Side-chain changes in a minibinder for a RidA family protein

The target is a RidA family protein from Pseudomonadota, with this sequence: MTENIKRFPGTARMSNMVAYQGVLLTKGITARGLPRDIKAQTADVLRQLDALLAEASLTKDALLQVMIWIADTRDFDAMNEVYDQWVPQGQQPVRACVESKLASSDLLIEIQASAALQ

We start from this minibinder: GLKIDLKVLEENPKAKEALEELLDSLSDYTIKKVIAYEQDGIIKAFLELEDKDGKKKFPIYEFINGKFVKYGN

The two are predicted to dock like this:
């Protein structure tokens, strides 16, 4: 028997988040409206992730997994300079970071995350 | 050097003035970068700051009710 799926509204195309069986899954988060600056885009995406978690009454120490796509691996160190300051020490999620073209050439980073519900 | 991109504020003098007030209030930091942008109808600003110890901060501010406010305040 499938429990109810809780959906946090987003657009006609997708939910912002879904919760099922004690796990929250976020949408892919991108830094719409920013110029091509990796530090600014990383900070913006992480800020949006914090806001999504707060909508679910969570903080980032509930994170299980963070999946990171960057458009160019030459940005890896600069991205991590922002990320490492944000990630909760002692409560770090698992992480993968890979290179991939994103849905627009203006986008340098996309993050998708999962978290544990209470 | 300082890198500044405030193009989104060219036609918004209230937001520009509020951003200037924010930057003036950050006298304990060296401001390395300021990027203003609009996302979902909200004007935002990314700042790269460096404190006296050389540690960097990367805050996002949102223009709400005539002021730039930091996330979580």
């Amino acid at each position: 028997m499938t429990e109810n799926i809780k959906r946090f509204p987003g657009t006609a195309r997708m939910s912002n988040m879904v919760a099922y069986q004690g796990v929250l899954l976020t949408k892919g988060i991108t830094a719409r409206g920013l110029p091509r600056d990796i530090k600014a885009q990383t900070a913006d995406v992480l800020r949006q992730l914090d806001a999504l978690l707060a909508e679910a009454s969570l903080t980032k120490d509930a994170l299980l997994q963070v999946m990171i796509w960057i458009a160019d691996t030459r940005d890896f160190d600069a991205m991590n300079e922002v990320y490492d300051q944000w990630v909760p020490q002692g409560q770090q999620p698992v992480r993968a970071c890979v290179e991939s073209k994103l849905a627009s050439s203006d986008l340098l980073i996309e993050i998708q995350a999962s978290a544990a519900l209470q | 050097g300082l890198k500044i991109d405030l193009k989104v504020l060219e036609e918004n003098p209230k937001a520009k003035e509020a951003l200037e007030e924010l930057l003036d209030s950050l006298s304990d930091y060296t401001i390395k970068k300021v990027i203003a942008y609009e996302q979902d109808g909200i004007i935002k600003a990314f700042l790269e700051l460096e404190d006296k110890d050389g540690k960097k901060k990367f805050p996002i501010y949102e223009f709400i009710n005539g002021k730039f406010v930091k996330y979580g305040n």

All structures and binding changes here are computed predictions for each variant, not measurements.

The first trial changes the binder's K to H at position 56, E to L at 62 and Y to L at 71. K56 pairs with target E81, E62 pairs with target R47, and Y71 rests on that same arginine. The predicted affinity trails that of the starting design, which remains our parent. H56 keeps a backbone hydrogen bond to target Q85 and L71 makes one to R47, but both salt bridges and the tyrosine's packing are gone. Any of these losses could contribute.

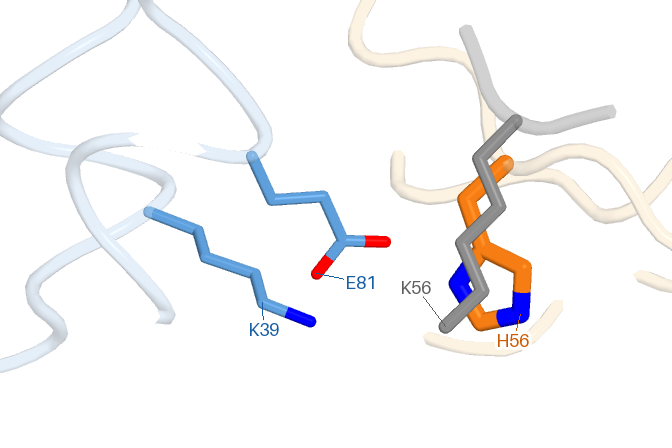
K to H at position 56 near target K39 and E81, with the old side chain gray, the new one orange and the target blue. Here and below, any dashes link polar atoms that lie close in one sampled model; a bond that most other predictions lack is treated as absent in the text.

Next come F to Y at position 46 and F to P at 58. Strand residue F46 lies against target K39, A40 and A43, while loop residue F58 covers E81, V82 and Q85 on another target helix. Modelled in complex, this variant seems a much weaker binder. Y46 keeps the same partners, but P58 only grazes the target, and binder E48 loses its salt bridge to target K39. The missing ring at 58 is the likelier cause.

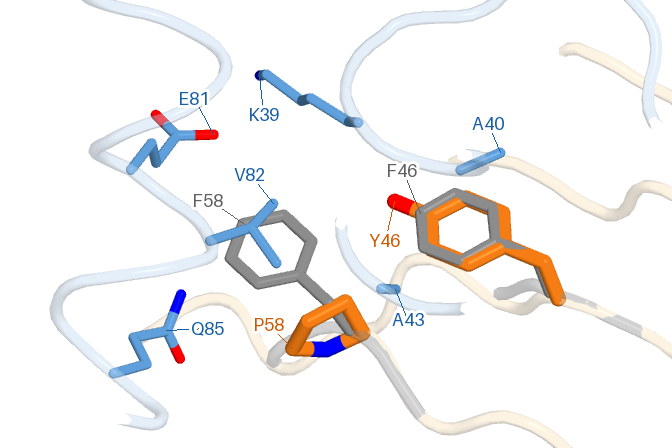
F to Y at 46 and F to P at 58, with target K39, A40, A43, E81, V82 and Q85.

Now we change Q to E at position 39 and E to K at 62. Binder Q39 hydrogen-bonds to target D44 and the backbone of target R32, while E62 pairs with R47. Our model estimates that binding diminishes sharply. E39 gains a salt bridge to R32 but sets a negative charge beside D44, and K62 has no lasting contact. Glutamine can donate hydrogen bonds where glutamate cannot, which may explain part of the drop.

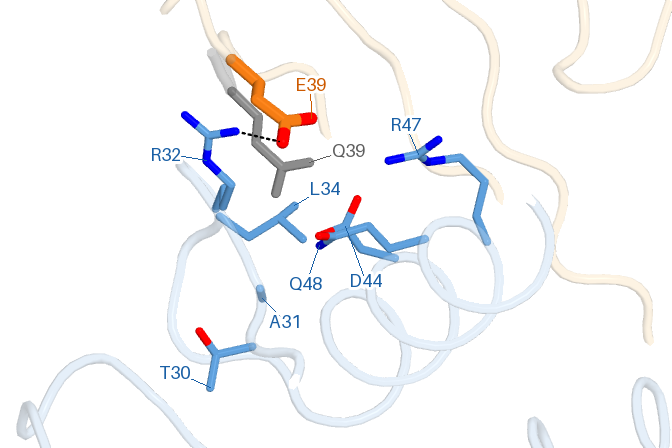
Q to E at 39, with target R32, D44, R47 and their neighbours.

The following trial changes Q to K at position 39 and F to S at 58, replacing that hydrogen-bonding amide and the ring over target V82. These substitutions greatly reduce predicted affinity. The complex cannot be placed reliably, so we have no new contacts to read. Plausibly serine is too small for the ring's job, and lysine a poor neighbour for target R32.

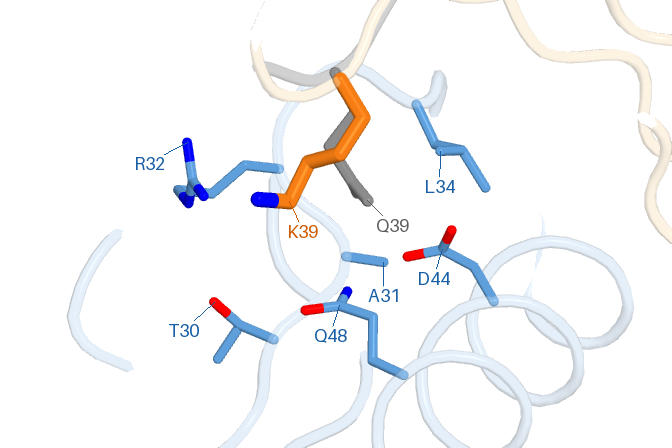
Q to K at 39, overlaid on the parent's pose, with target R32, L34 and D44.

We turn to F to I at position 46, E to K at 48 and K to N at 56. In the parent, F46 packs against target K39, A40 and A43, E48 pairs with K39, and K56 pairs with E81. The model says the interface weakens severely, and it finds no dependable arrangement. Lysine facing lysine could repel, though lost packing or the lost partner for E81 could matter too.

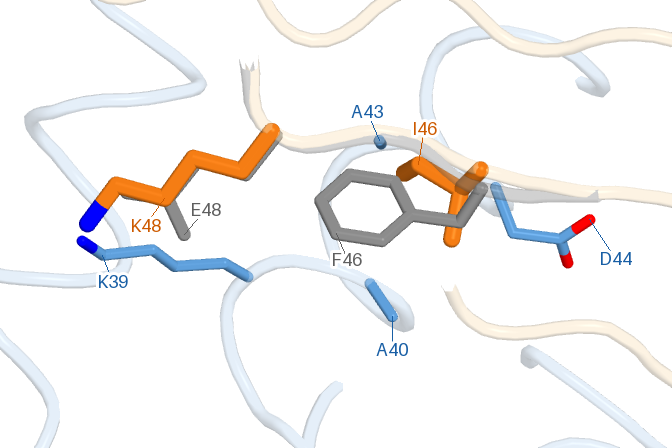
F to I at 46 and E to K at 48, overlaid on the parent's pose, with target K39, A40, A43 and D44.

Then we try F to I at position 46, F to E at 58 and Y to G at 71, whose rings lie against target A43, V82 and R47, respectively. The expected affinity falls far below the parent's. Again, the binder's position is uncertain. So much nonpolar surface has probably gone that little holds it in place, and E58 would also bring a negative charge toward target E81.

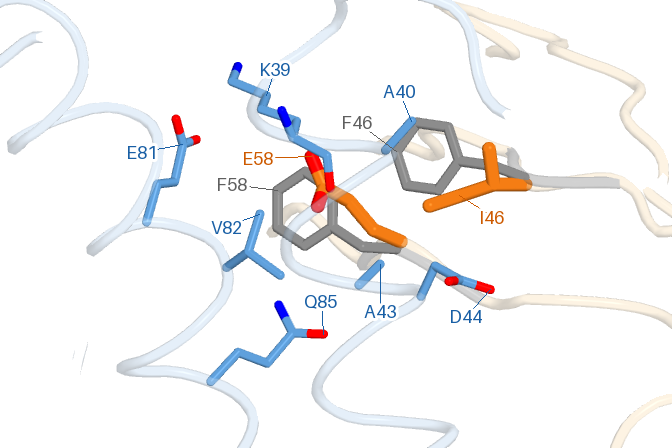
F to E at 58 and F to I at 46, overlaid on the parent's pose, with target A40, A43, E81 and V82.

The next change is Y to W at position 71, where the binder's loop leans on target R47. In the modelled complex, this variant appears to bind more strongly, and it becomes the parent. W71 packs against target R47 and Q48 and makes a backbone hydrogen bond to R47. Meanwhile binder I60 and E62 lose touch with R47, so the E62 salt bridge looks dispensable. The gain may reflect a better local fit around the arginine.

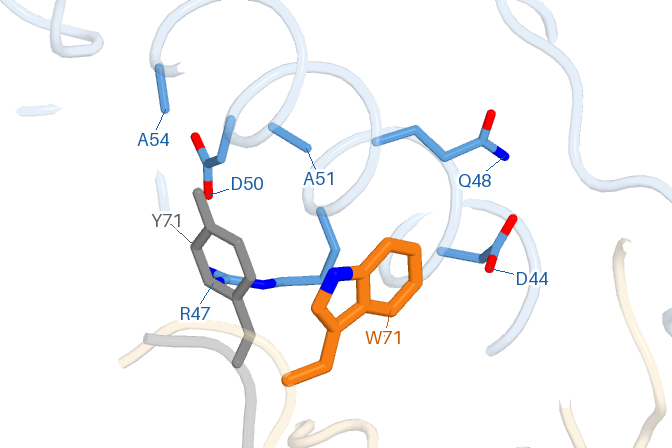
Y to W at 71, with target R47, Q48 and A51.

On this parent we change F to V at position 46, the ring spanning target K39, A40 and A43. Our model estimates a decline in binding. V46 reaches only A40, and binder K56 and F58 both let go of target Q85. Alanines offer little bulk of their own, so the binder probably needs a broad side chain to fill the space above them.

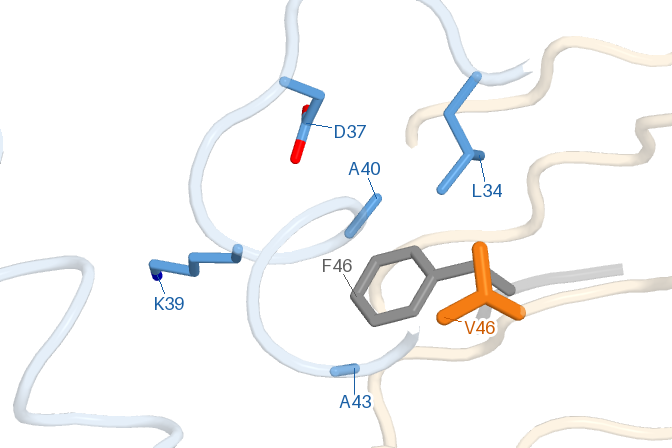
F to V at 46, with target K39, A40 and A43.

Back at position 71, we change W to E, replacing the ring that touches target R47 and Q48. The substitution is predicted to reduce affinity. E71 still packs against R47 and even forms a salt bridge with it, but the Q48 contact and backbone hydrogen bond disappear, and binder K44 now lies near R47's like charge. The new ion pair may not repay the cost of taking a carboxylate partly out of water.

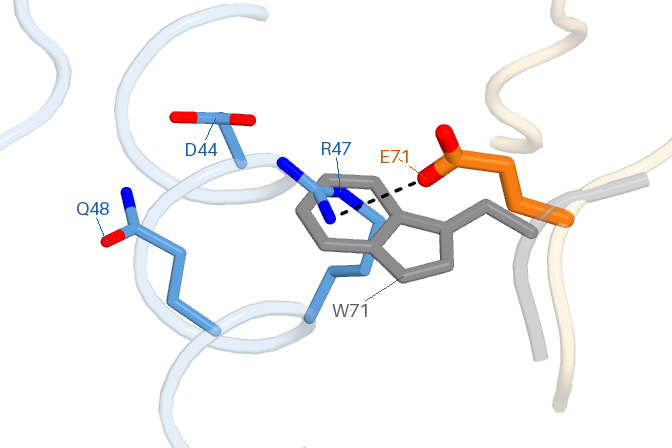
W to E at 71, with target D44, R47 and Q48.

Now come K to F at position 44, on a strand, and N to K at 73, the binder's last residue. Neither old residue touches the target consistently. The model says this pair strengthens the interface, and we carry both forward. F44 packs against target R47, as binder I60 does once more. Binder Q39 gains a hydrogen bond to R47, and W71 shifts from target Q48 to A51. K73 stays clear, so F44 is the likelier contributor, putting an aromatic ring by the arginine in place of a positive charge.

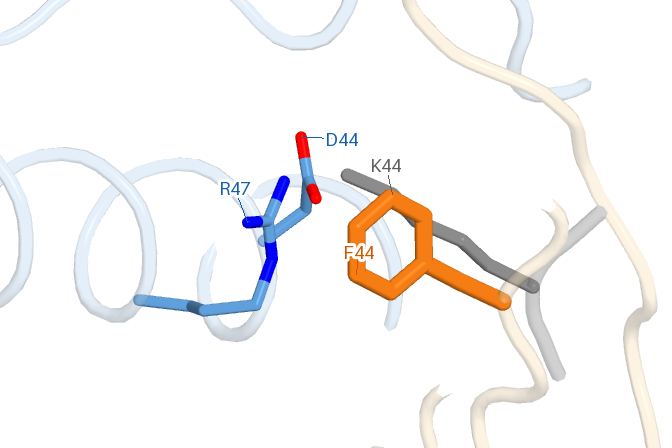
K to F at 44, with target D44 and R47.

We next change E to K at position 17, a residue in the binder's first helix with no regular target contact. The predicted affinity about equals the parent's, and the parent stays. K17 also makes no contact, so the reversed charge is presumably too distant to matter.

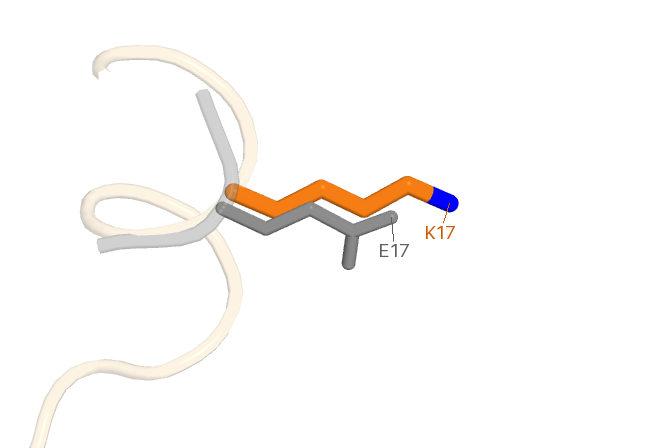
E to K at 17, with no target residue near enough to draw.

The next pair is E to K at position 11, in a loop, and K to L at 70, on a strand. Neither old residue engages the target. Modelled in complex, the variant seems essentially no different as a binder, and we keep the parent. The new side chains also stay off the target, which probably explains the indifference.

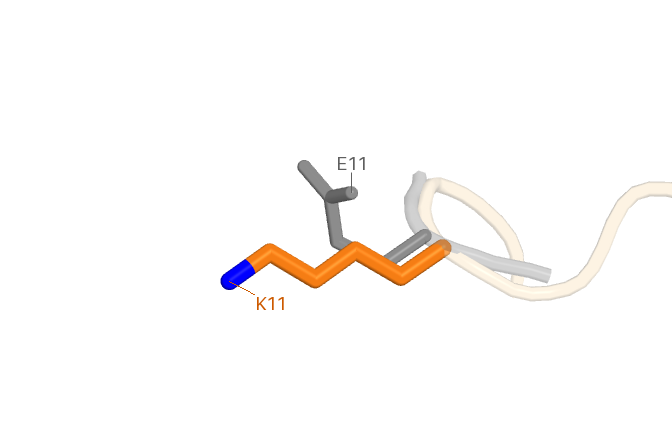
E to K at 11, with no target residue within drawing range.

Here we change I to L at position 35 and K to R at 56. Strand residue I35 packs against P35 and D37 in a target loop. K56 sits near target K39 and hydrogen-bonds through its backbone to Q85. Our model estimates a large loss of binding. L35 keeps P35 but loses D37, while R56 has the same contacts as the lysine. Side-chain shape may matter, but these contacts hardly explain so large a drop.

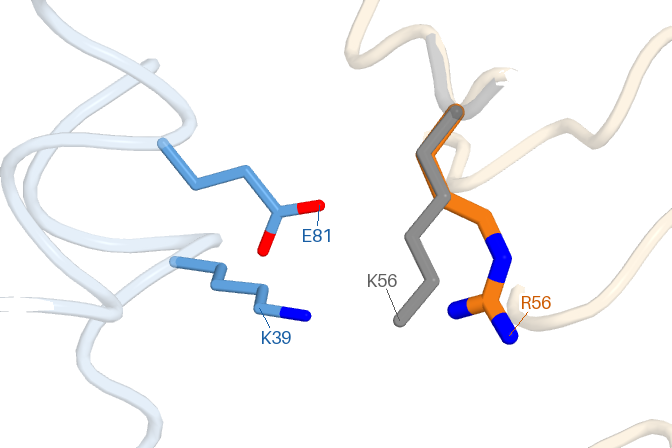
K to R at 56, with target K39 and E81.

Then comes D to V at position 5, where the binder's first strand just brushes target P35. The substitution is roughly neutral for predicted affinity and is not kept. V5 brushes P35 just as lightly, apparently too far out for its nonpolar surface to help.

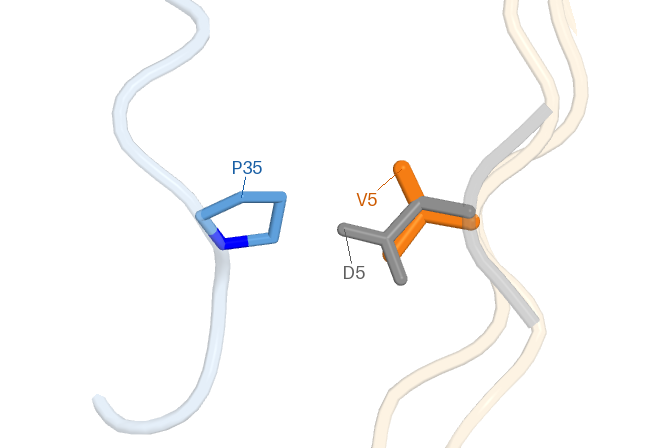
D to V at 5, with target P35.

We now change F to R at position 58, whose ring in this parent touches target K39, E81, V82 and Q85. The model says the interface is greatly weakened, and no trustworthy pose emerges. Arginine could in principle pair with E81, but it would put charge beside K39 and over V82. Like the proline, serine and glutamate results, this suggests a patch that needs a broad nonpolar face.

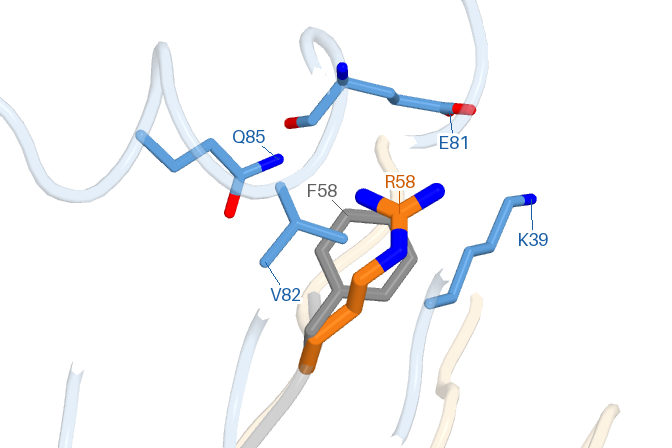
F to R at 58, overlaid on the parent's pose, with target K39, E81, V82 and Q85.

We then change I to M at position 4, K to L at 70 and W to A at 71. Only W71 has steady target contacts, with R47 and A51. The predicted affinity exceeds the parent's, and all three changes are kept. A71 still touches R47, while M4 and L70 stay off the target. The contacts do not explain the gain, and no change can take sole credit. Perhaps, with F44 against R47, a ring at 71 is unnecessary.

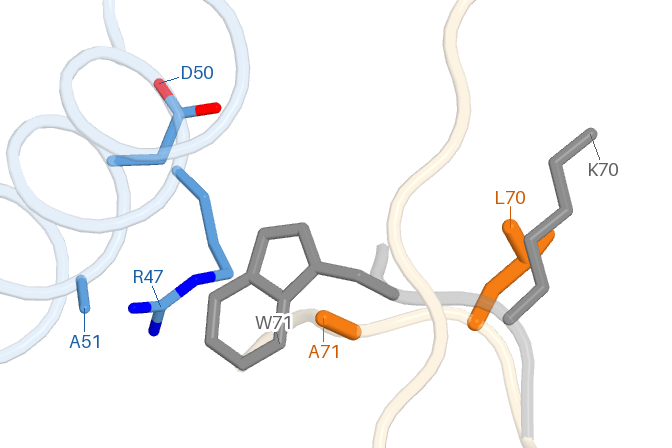
W to A at 71 and K to L at 70, with target R47, D50 and A51.

That variant is the best overall, predicted to bind far better than the start. It carries M4, F44, L70, A71 and K73: GLKMDLKVLEENPKAKEALEELLDSLSDYTIKKVIAYEQDGIIFAFLELEDKDGKKKFPIYEFINGKFVLAGK

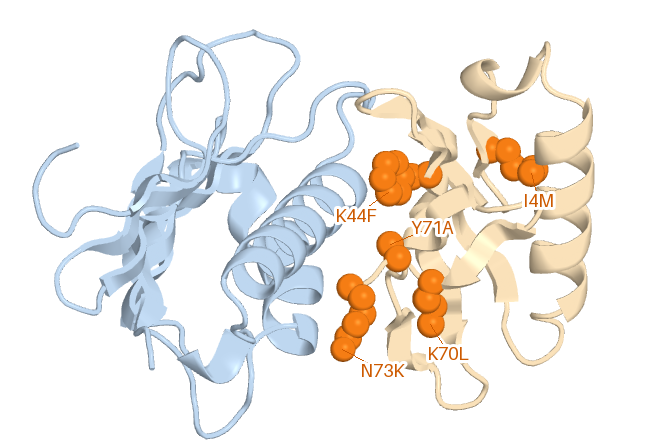
The final complex, with the target pale blue, the binder pale orange and side chains that differ from the start as orange spheres.

So what does this target want? The predictions favor phenylalanine at binder position 46, over target A40 and A43, and at 58, over target V82. Single changes support both. They also favor nonpolar packing around target R47, from binder F44 and I60. Position 71 can be small in that setting, whereas glutamate there fares poorly despite its salt bridge.

Around this core, the favored design keeps binder Q39 and Y37 hydrogen-bonded to target D44, and binder I35 against the target loop. Binder K33, D40 and E48 pair with target D37, R32 and K39, respectively, and binder K56 holds target Q85 through its backbone. The evidence here is softer, because these positions change only in combination or not at all.

The predictions argue against shrinking the ring at 46, putting charge at 39 or 58, and assuming that similar side chains are interchangeable at 35 and 56. They favor keeping the phenylalanines and the glutamine in place while refining the fit around target R47.